Interviewer: A glutamate stands out at this site on Drosophila Protein yippee-like, a charge beside a patch of valine and leucine.

The target is: MVKTFQAYLPSTNRTYSCVHCRAHLASHDELISKSFQGSQGPAYLFNSVVNVACGQTEERVLLTGLHAVADIYCECCKTPLGWKYEHAYESSQKYKEGKFIIELAHMIKENGWD

The starting minibinder is: GGSEDVPEYLLSDIQDFVILHNQFIRLVKEVIESGGKKEKREAAAKVFRVLMRTAKRVLEELANQ

Backbone model:
């Protein structure tokens, strides 16, 4: 038996959706920064996301240093999306803790983008 | 072919070493600025341990050329 819950963001919000299954992922209102990079290209940092599952936390050397991160996946279709920052060691990096990276290659603009 | 002088794994490990080294220097500055606060010392020590493991890996890879 497969349990799937799919959250929906308000249709009036500018939203990003999974490119593969169109599940809602994030509101543009939650966007912190467009200035990130992932292995698949440019990436956005979000304060919060929906319909996302986290993998195991691991330490990874990023361009900005050692961080504890967990890969994240679309909960609905299991497509890899990016990562969640779990811990940052430098004071200047702490704002990332608890925040989510989604690579642009994995999302599309869907609702609210007039 | 013969124009590819450095294996990707070695290049990746060298890049990690540089990143960790620079991070460690920044963390040492935080230790000094805080007057040696325990949390800052622990962060610097953590990064230093990973830096040393990475340095050892790079050395081993270079020796196996």
């Amino acid at each position: 038996m497969v349990k799937t819950f799919q959250a929906y963001l308000p249709s009036t919000n500018r939203t990003y959706s999974c490119v593969h299954c169109r599940a809602h992922l994030a509101s543009h209102d939650e966007l912190i920064s467009k200035s990130f990079q992932g292995s698949q290209g440019p990436a956005y940092l979000f304060n919060s996301v929906v319909n996302v599952a986290c993998g195991q936390t691991e330490e990874r050397v990023l361009l900005t240093g050692l961080h504890a991160v967990a890969d994240i996946y679309c909960e609905c279709c299991k497509t890899p999306l990016g990562w969640k920052y779990e811990h940052a060691y430098e004071s200047s990096q702490k704002y990332k803790e608890g925040k989510f990276i989604i690579e642009l290659a994995h999302m599309i603009k869907e609702n609210g983008w007039d | 072919g013969g124009s590819e002088d450095v294996p990707e794994y070695l290049l990746s490990d060298i890049q990690d070493f540089v990143i960790l080294h620079n991070q460690f220097i920044r963390l040492v500055k935080e230790v000094i600025e805080s007057g040696g606060k325990k949390e800052k010392r622990e962060a610097a020590a953590k990064v230093f341990r990973v830096l040393m493991r990475t340095a050892k890996r790079v050395l081993e890879e270079l020796a196996n050329q």

How do they meet?

Designer: All structures and outcomes here are model predictions, untested by experiment. That glutamate, target E90, meets Q23, R26 and L27 on the binder's first helix, which also covers target V61 and L63. The second helix lies against target L66 and Y89.

Interviewer: Each step builds on the running best. What do D16I and R26Q do? Binder D16 touches target V61, and R26 forms a salt bridge with target E90.

Designer: Together they are predicted to be neutral and are not kept. Both new residues touch the same partners, without the salt bridge. The pose shifts and the binder's N-terminal loop reaches target S35, F36 and Q37, perhaps compensating.

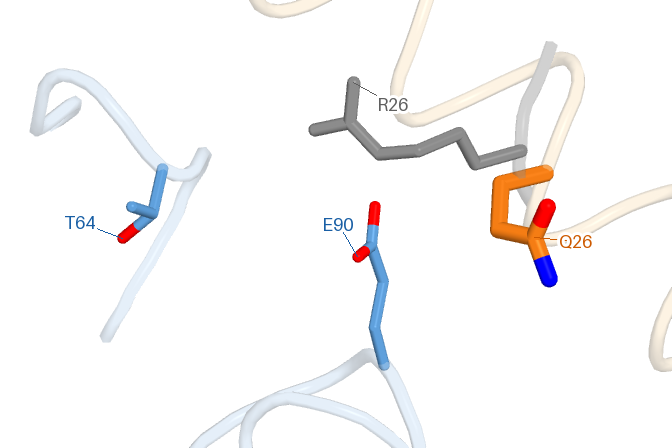
R26Q near target T64 and E90, with the old side chain gray, the new one orange and target residues blue. Here and below, any dashes link polar atoms that lie close in one sampled model; the discussion ignores those that don't recur across predictions.

Interviewer: What about I19M? The isoleucine rests against target V61, L63 and G65.

Designer: That is expected to be a much weaker binder. No reliable pose emerges, so I can only infer that flexible methionine fits this patch less well than compact, branched isoleucine.

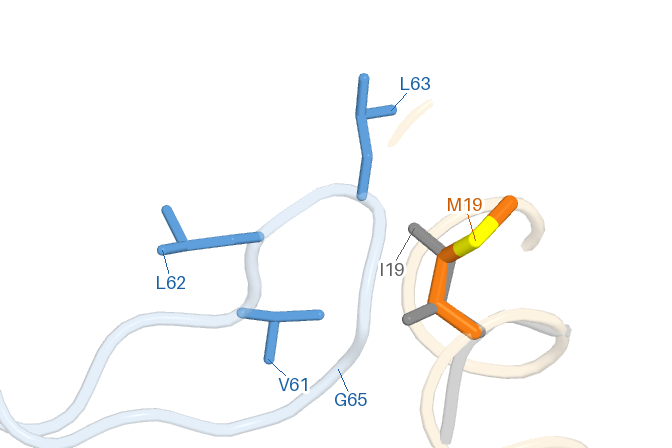
I19M beside target V61, L62, L63 and G65.

Interviewer: And L20F with R26P? Binder L20 contacts target V61, while R26 pairs with target E90.

Designer: The pair is computed to be highly unfavorable, leaving the binder's placement uncertain. Proline probably disrupts the helix, though phenylalanine's bulk may contribute.

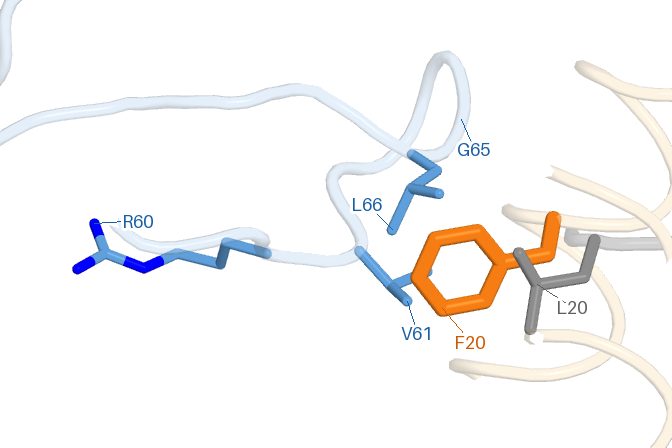
L20F laid onto the earlier pose, with target R60, V61, G65 and L66.

Interviewer: How does I19Q fare, replacing the isoleucine on target V61, L63 and G65?

Designer: It is predicted to bind far more weakly, again without a dependable pose. Glutamine is polar and methionine is not, which suggests that shape matters here as well as hydrophobicity.

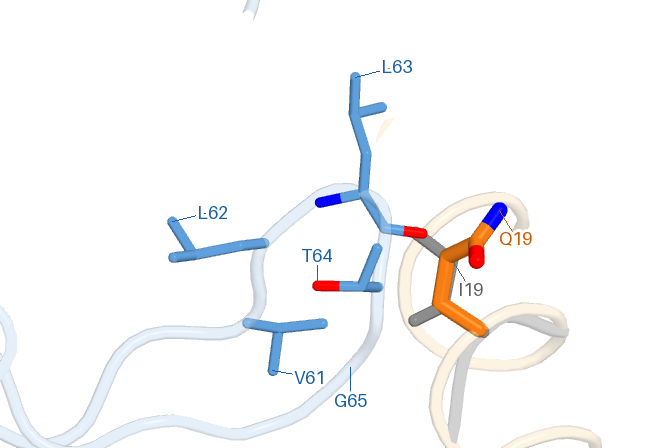
I19Q beside target V61 through G65.

Interviewer: What if R26W replaces the arginine paired with target E90?

Designer: The change is predicted to be strongly deleterious. Tryptophan touches E90, but the salt bridge goes, as does binder Q23's hydrogen bond to it. Since glutamine appears tolerable alongside D16I, bulk may matter more than the lost charge.

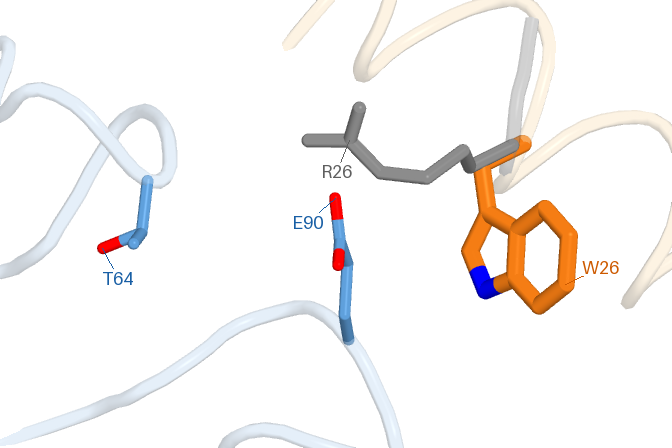
R26W near target T64 and E90.

Interviewer: And D16E with V50F? The old residues touch target V61 and L66, respectively.

Designer: This design is predicted to bind more tightly and becomes the running best. Binder E16 stays on target V61, and F50 spans target E59 and L66. The pose shifts, with binder E4 hydrogen bonding to target S35 and Y95. The broader interface may explain the gain, but neither change can take sole credit.

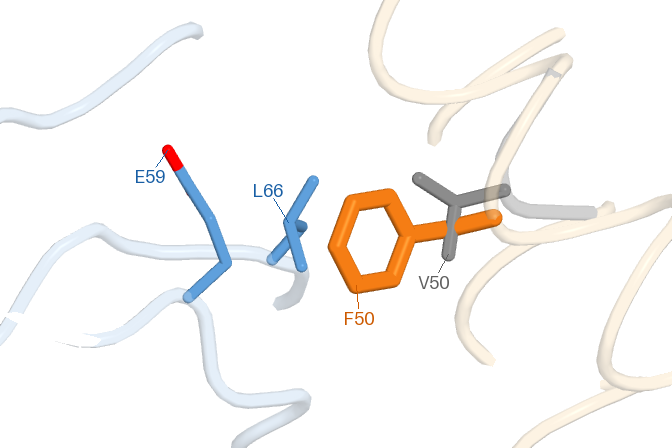
V50F with target E59 and L66.

Interviewer: What about Y9H with F50V? Binder Y9 hydrogen bonds to target S39, and F50 lies on target E59 and L66.

Designer: They are computed to be unfavorable. Histidine finds no lasting contact, valine reaches only target L66, and binder E4 loses those hydrogen bonds as the pose moves. Either change could be responsible.

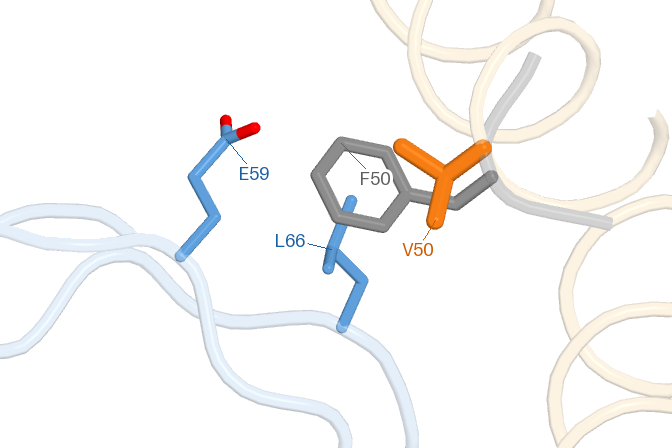
F50V with target E59 and L66.

Interviewer: How about G2A with L20Y? The glycine grazes target S35, and the leucine sits on target V61.

Designer: A weaker binder is expected. Alanine still only grazes S35, while tyrosine reaches target V61 and L66. The loop gains some contacts, but binder I19 leaves target V61 and binder L27 leaves target Y89, so the larger ring may unsettle the helix.

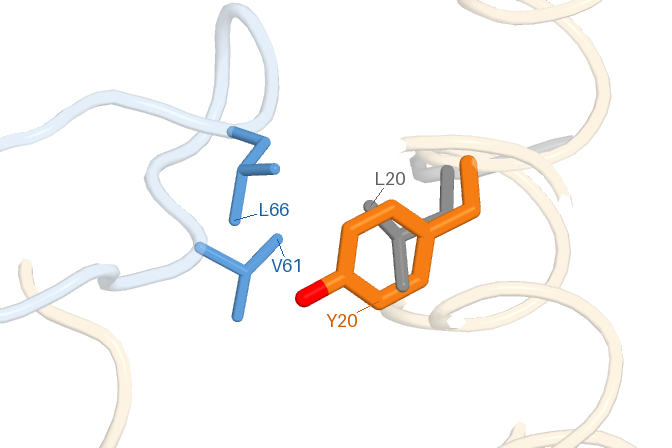
L20Y with target V61 and L66.

Interviewer: What does E8S do? That loop glutamate leans on target R60.

Designer: It is predicted to be neutral, so the running best stands. Serine makes a backbone hydrogen bond with target V61, but binder E4 loses its bonds to target S35 and Y95, plausibly an even trade.

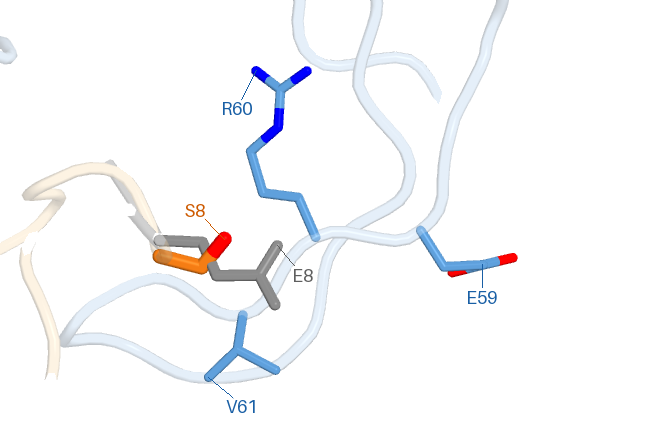
E8S near target E59, R60 and V61.

Interviewer: And D5Q with E39K? Binder D5 touches target F36 and L62, hydrogen bonds to target Q37, T64 and Y85, and pairs with target K96. Binder E39 pairs with target K94.

Designer: The combination is predicted to be deleterious. Glutamine keeps bonds to target T64 and Y85, but the new lysine has no stable partner. Both salt bridges disappear, a likely cause, though their shares cannot be separated.

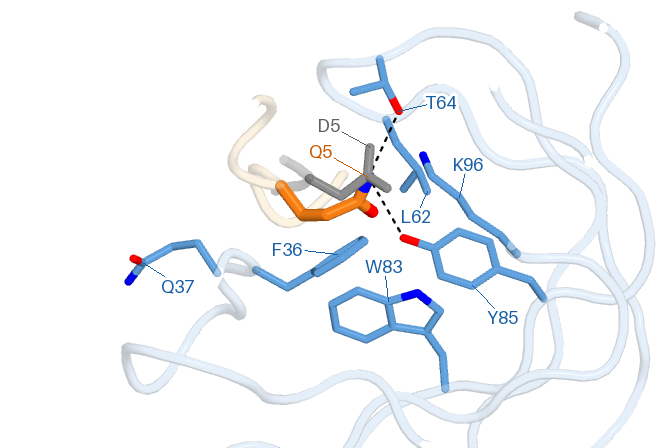
D5Q among target F36, Q37, T64, Y85 and K96.

Interviewer: What about V6A with E16V? The old residues contact target L63 and V61, respectively.

Designer: They are computed to be favorable, and both carry forward. Binder A6 adds a backbone hydrogen bond with target L63, and binder E4 and D5 gain bonds too. Small alanine may let the loop settle closer, while valine may better suit the nonpolar target V61, which it still touches.

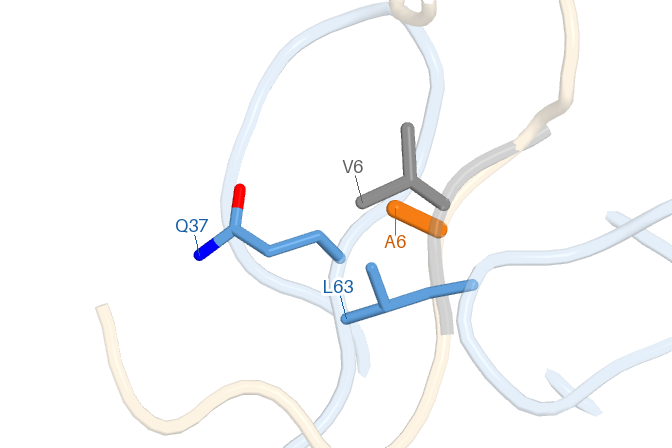
V6A between target Q37 and L63.

Interviewer: How does A43D fare? The alanine sits against target Y89.

Designer: Predicted binding is about the same, and the change is dropped. Aspartate keeps that contact and hydrogen bonds to target H87, but bonds lost by binder E4 and D5 may offset this.

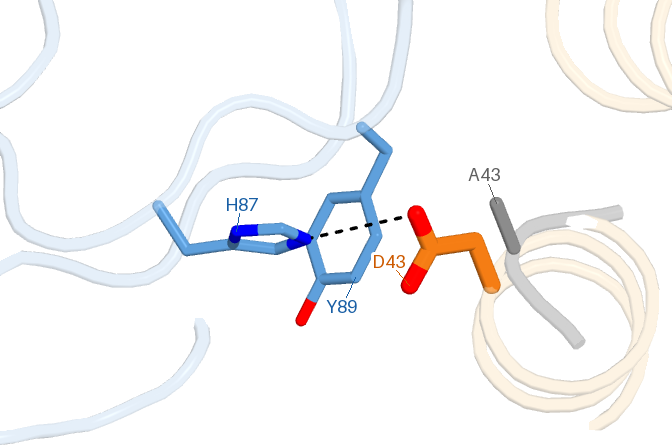
A43D near target H87 and Y89.

Interviewer: And R26K, at the salt bridge with target E90?

Designer: That variant is predicted to bind more weakly. Lysine keeps the salt bridge, so the contacts do not explain the result. Positive charge alone seems not to be what this position needs.

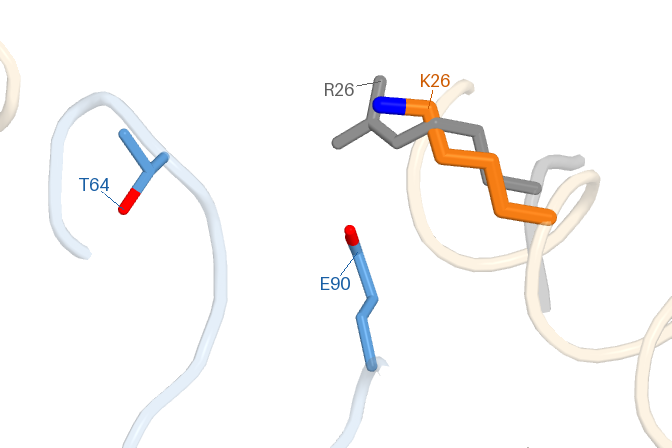
R26K near target T64 and E90.

Interviewer: What about F50V alone, removing the ring from target E59 and L66?

Designer: It is predicted to be neutral, and F50 stays. Valine retains target L66, while binder K46 settles against target E59, perhaps filling in. This casts suspicion on Y9H in the earlier pair, although the background differs.

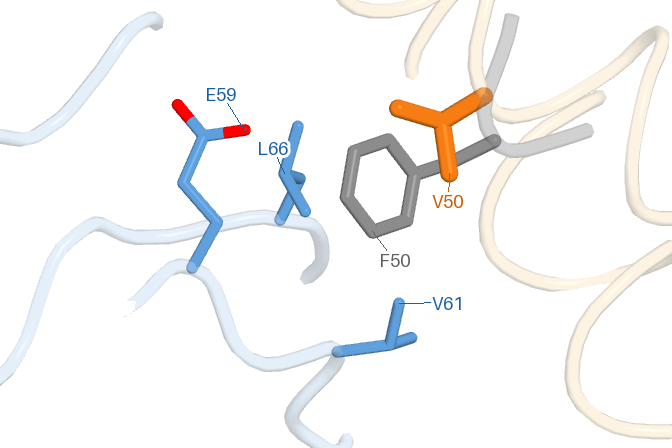
F50V with target E59, V61 and L66.

Interviewer: What does D5T do? The aspartate now bonds with target Q37, L63, T64, Y85 and K96.

Designer: The computed effect is neutral, and D5 is retained. Threonine merely brushes target Q37, L62 and L63, and neighboring loop bonds vanish. The contacts do not explain why that costs so little.

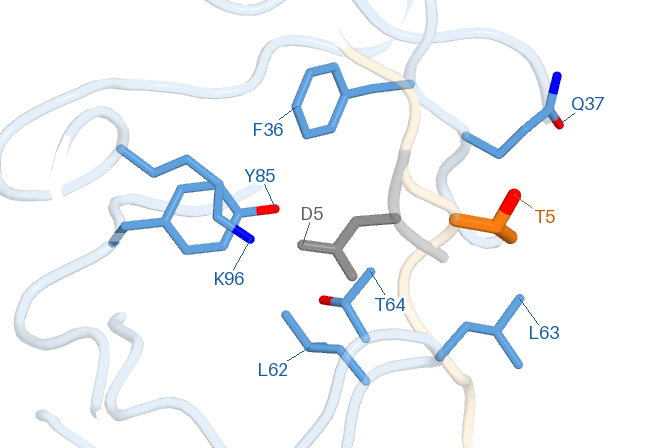
D5T among target Q37, L62, L63, T64, Y85 and K96.

Interviewer: And E8S on this running best? Here the glutamate touches target V61 and shares a backbone hydrogen bond with it.

Designer: This time it is predicted to be beneficial and is kept. Serine bonds to the backbone of target V61 and touches target L62. Binder E4 now keeps its contacts, which may be why the same change fares differently.

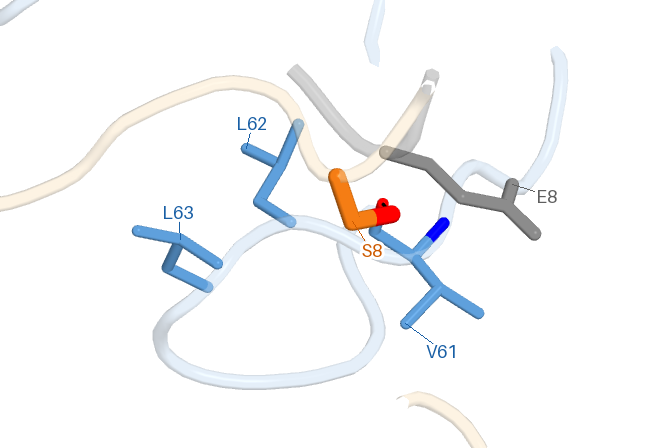
E8S near target V61, L62 and L63.

Interviewer: What about S8E with Y9D? The serine contacts target V61 and L62, and the tyrosine lies on target S39, bonding to its backbone.

Designer: The result is expected to be a weaker binder. Glutamate bonds to target V61 and aspartate to target S39, but the ring's packing is gone and binder P7 leaves target W83. Undoing the serine probably accounts for some of the loss, so the share of Y9D is unclear.

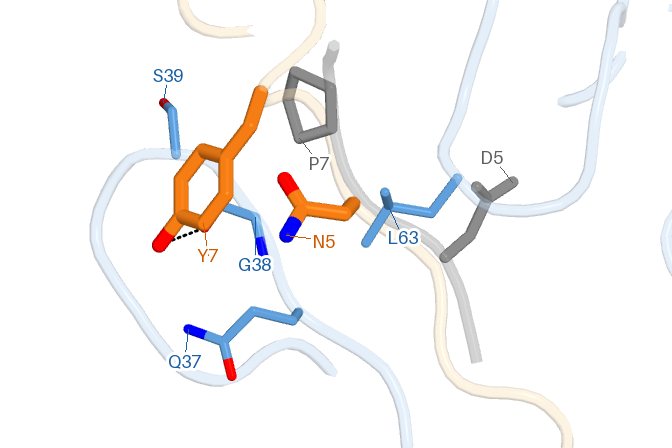
D5N and P7Y near target Q37, G38, S39 and L63, with the old binder laid onto the new pose.

Interviewer: And D5N with P7Y, the step just before that pair, on the same running best? Binder D5 holds its network around target T64, Y85 and K96, and P7 rests on target G38 and W83.

Designer: That pair is computed to be unfavorable, so, like S8E with Y9D after it, it is dropped. Asparagine touches only target L63, and tyrosine meets target G38 and S39 but not W83. Because D5T sheds the network cheaply, losing proline's rigidity is a plausible but unproven cause.

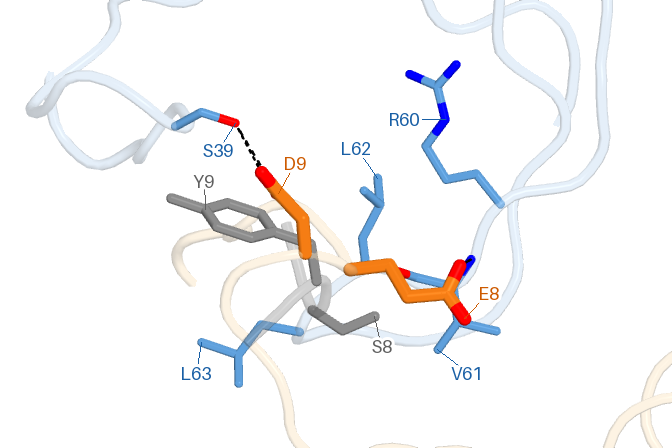
S8E and Y9D near target S39, R60, V61, L62 and L63.

Interviewer: Which design is best overall?

Designer: The one carrying V6A, E8S, D16V and V50F, predicted to bind far more tightly than the start, with a confidently modelled interface.

Its sequence is: GGSEDAPSYLLSDIQVFVILHNQFIRLVKEVIESGGKKEKREAAAKVFRFLMRTAKRVLEELANQ

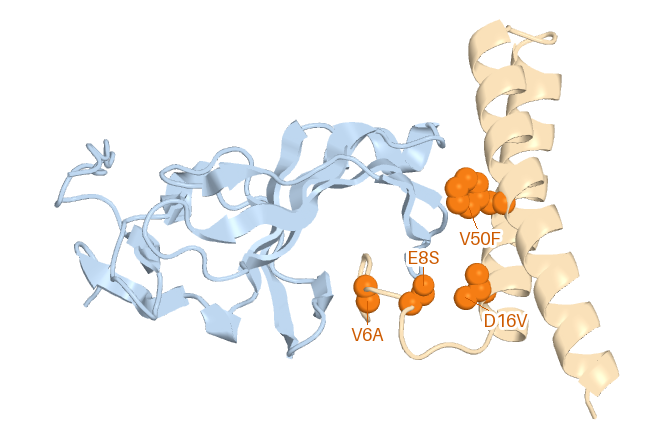
The final complex, target pale blue and binder pale orange, with side chains that differ from the start as orange spheres.

Interviewer: What does this target want from a binder?

Designer: The predictions favor aliphatic side chains at binder positions 16, 19 and 20, covering target V61 and L63, with the clearest preference for isoleucine at 19. Binder Q23 and R26 engage target E90, while binder K46, V47 and either phenylalanine or valine at 50 cover target L66.

They also favor a closely fitting binder loop, with hydrogen bonds from E4 and D5, small residues at 6 and 8, and probably proline at 7 and tyrosine at 9. D5 tolerates threonine despite its rich contacts.

They disfavor methionine or glutamine at binder position 19, and tryptophan or lysine at 26. On the less direct evidence of paired changes, they also argue against aromatic rings at 20, proline within the first helix, and giving up the salt bridges to target K94 and K96 together.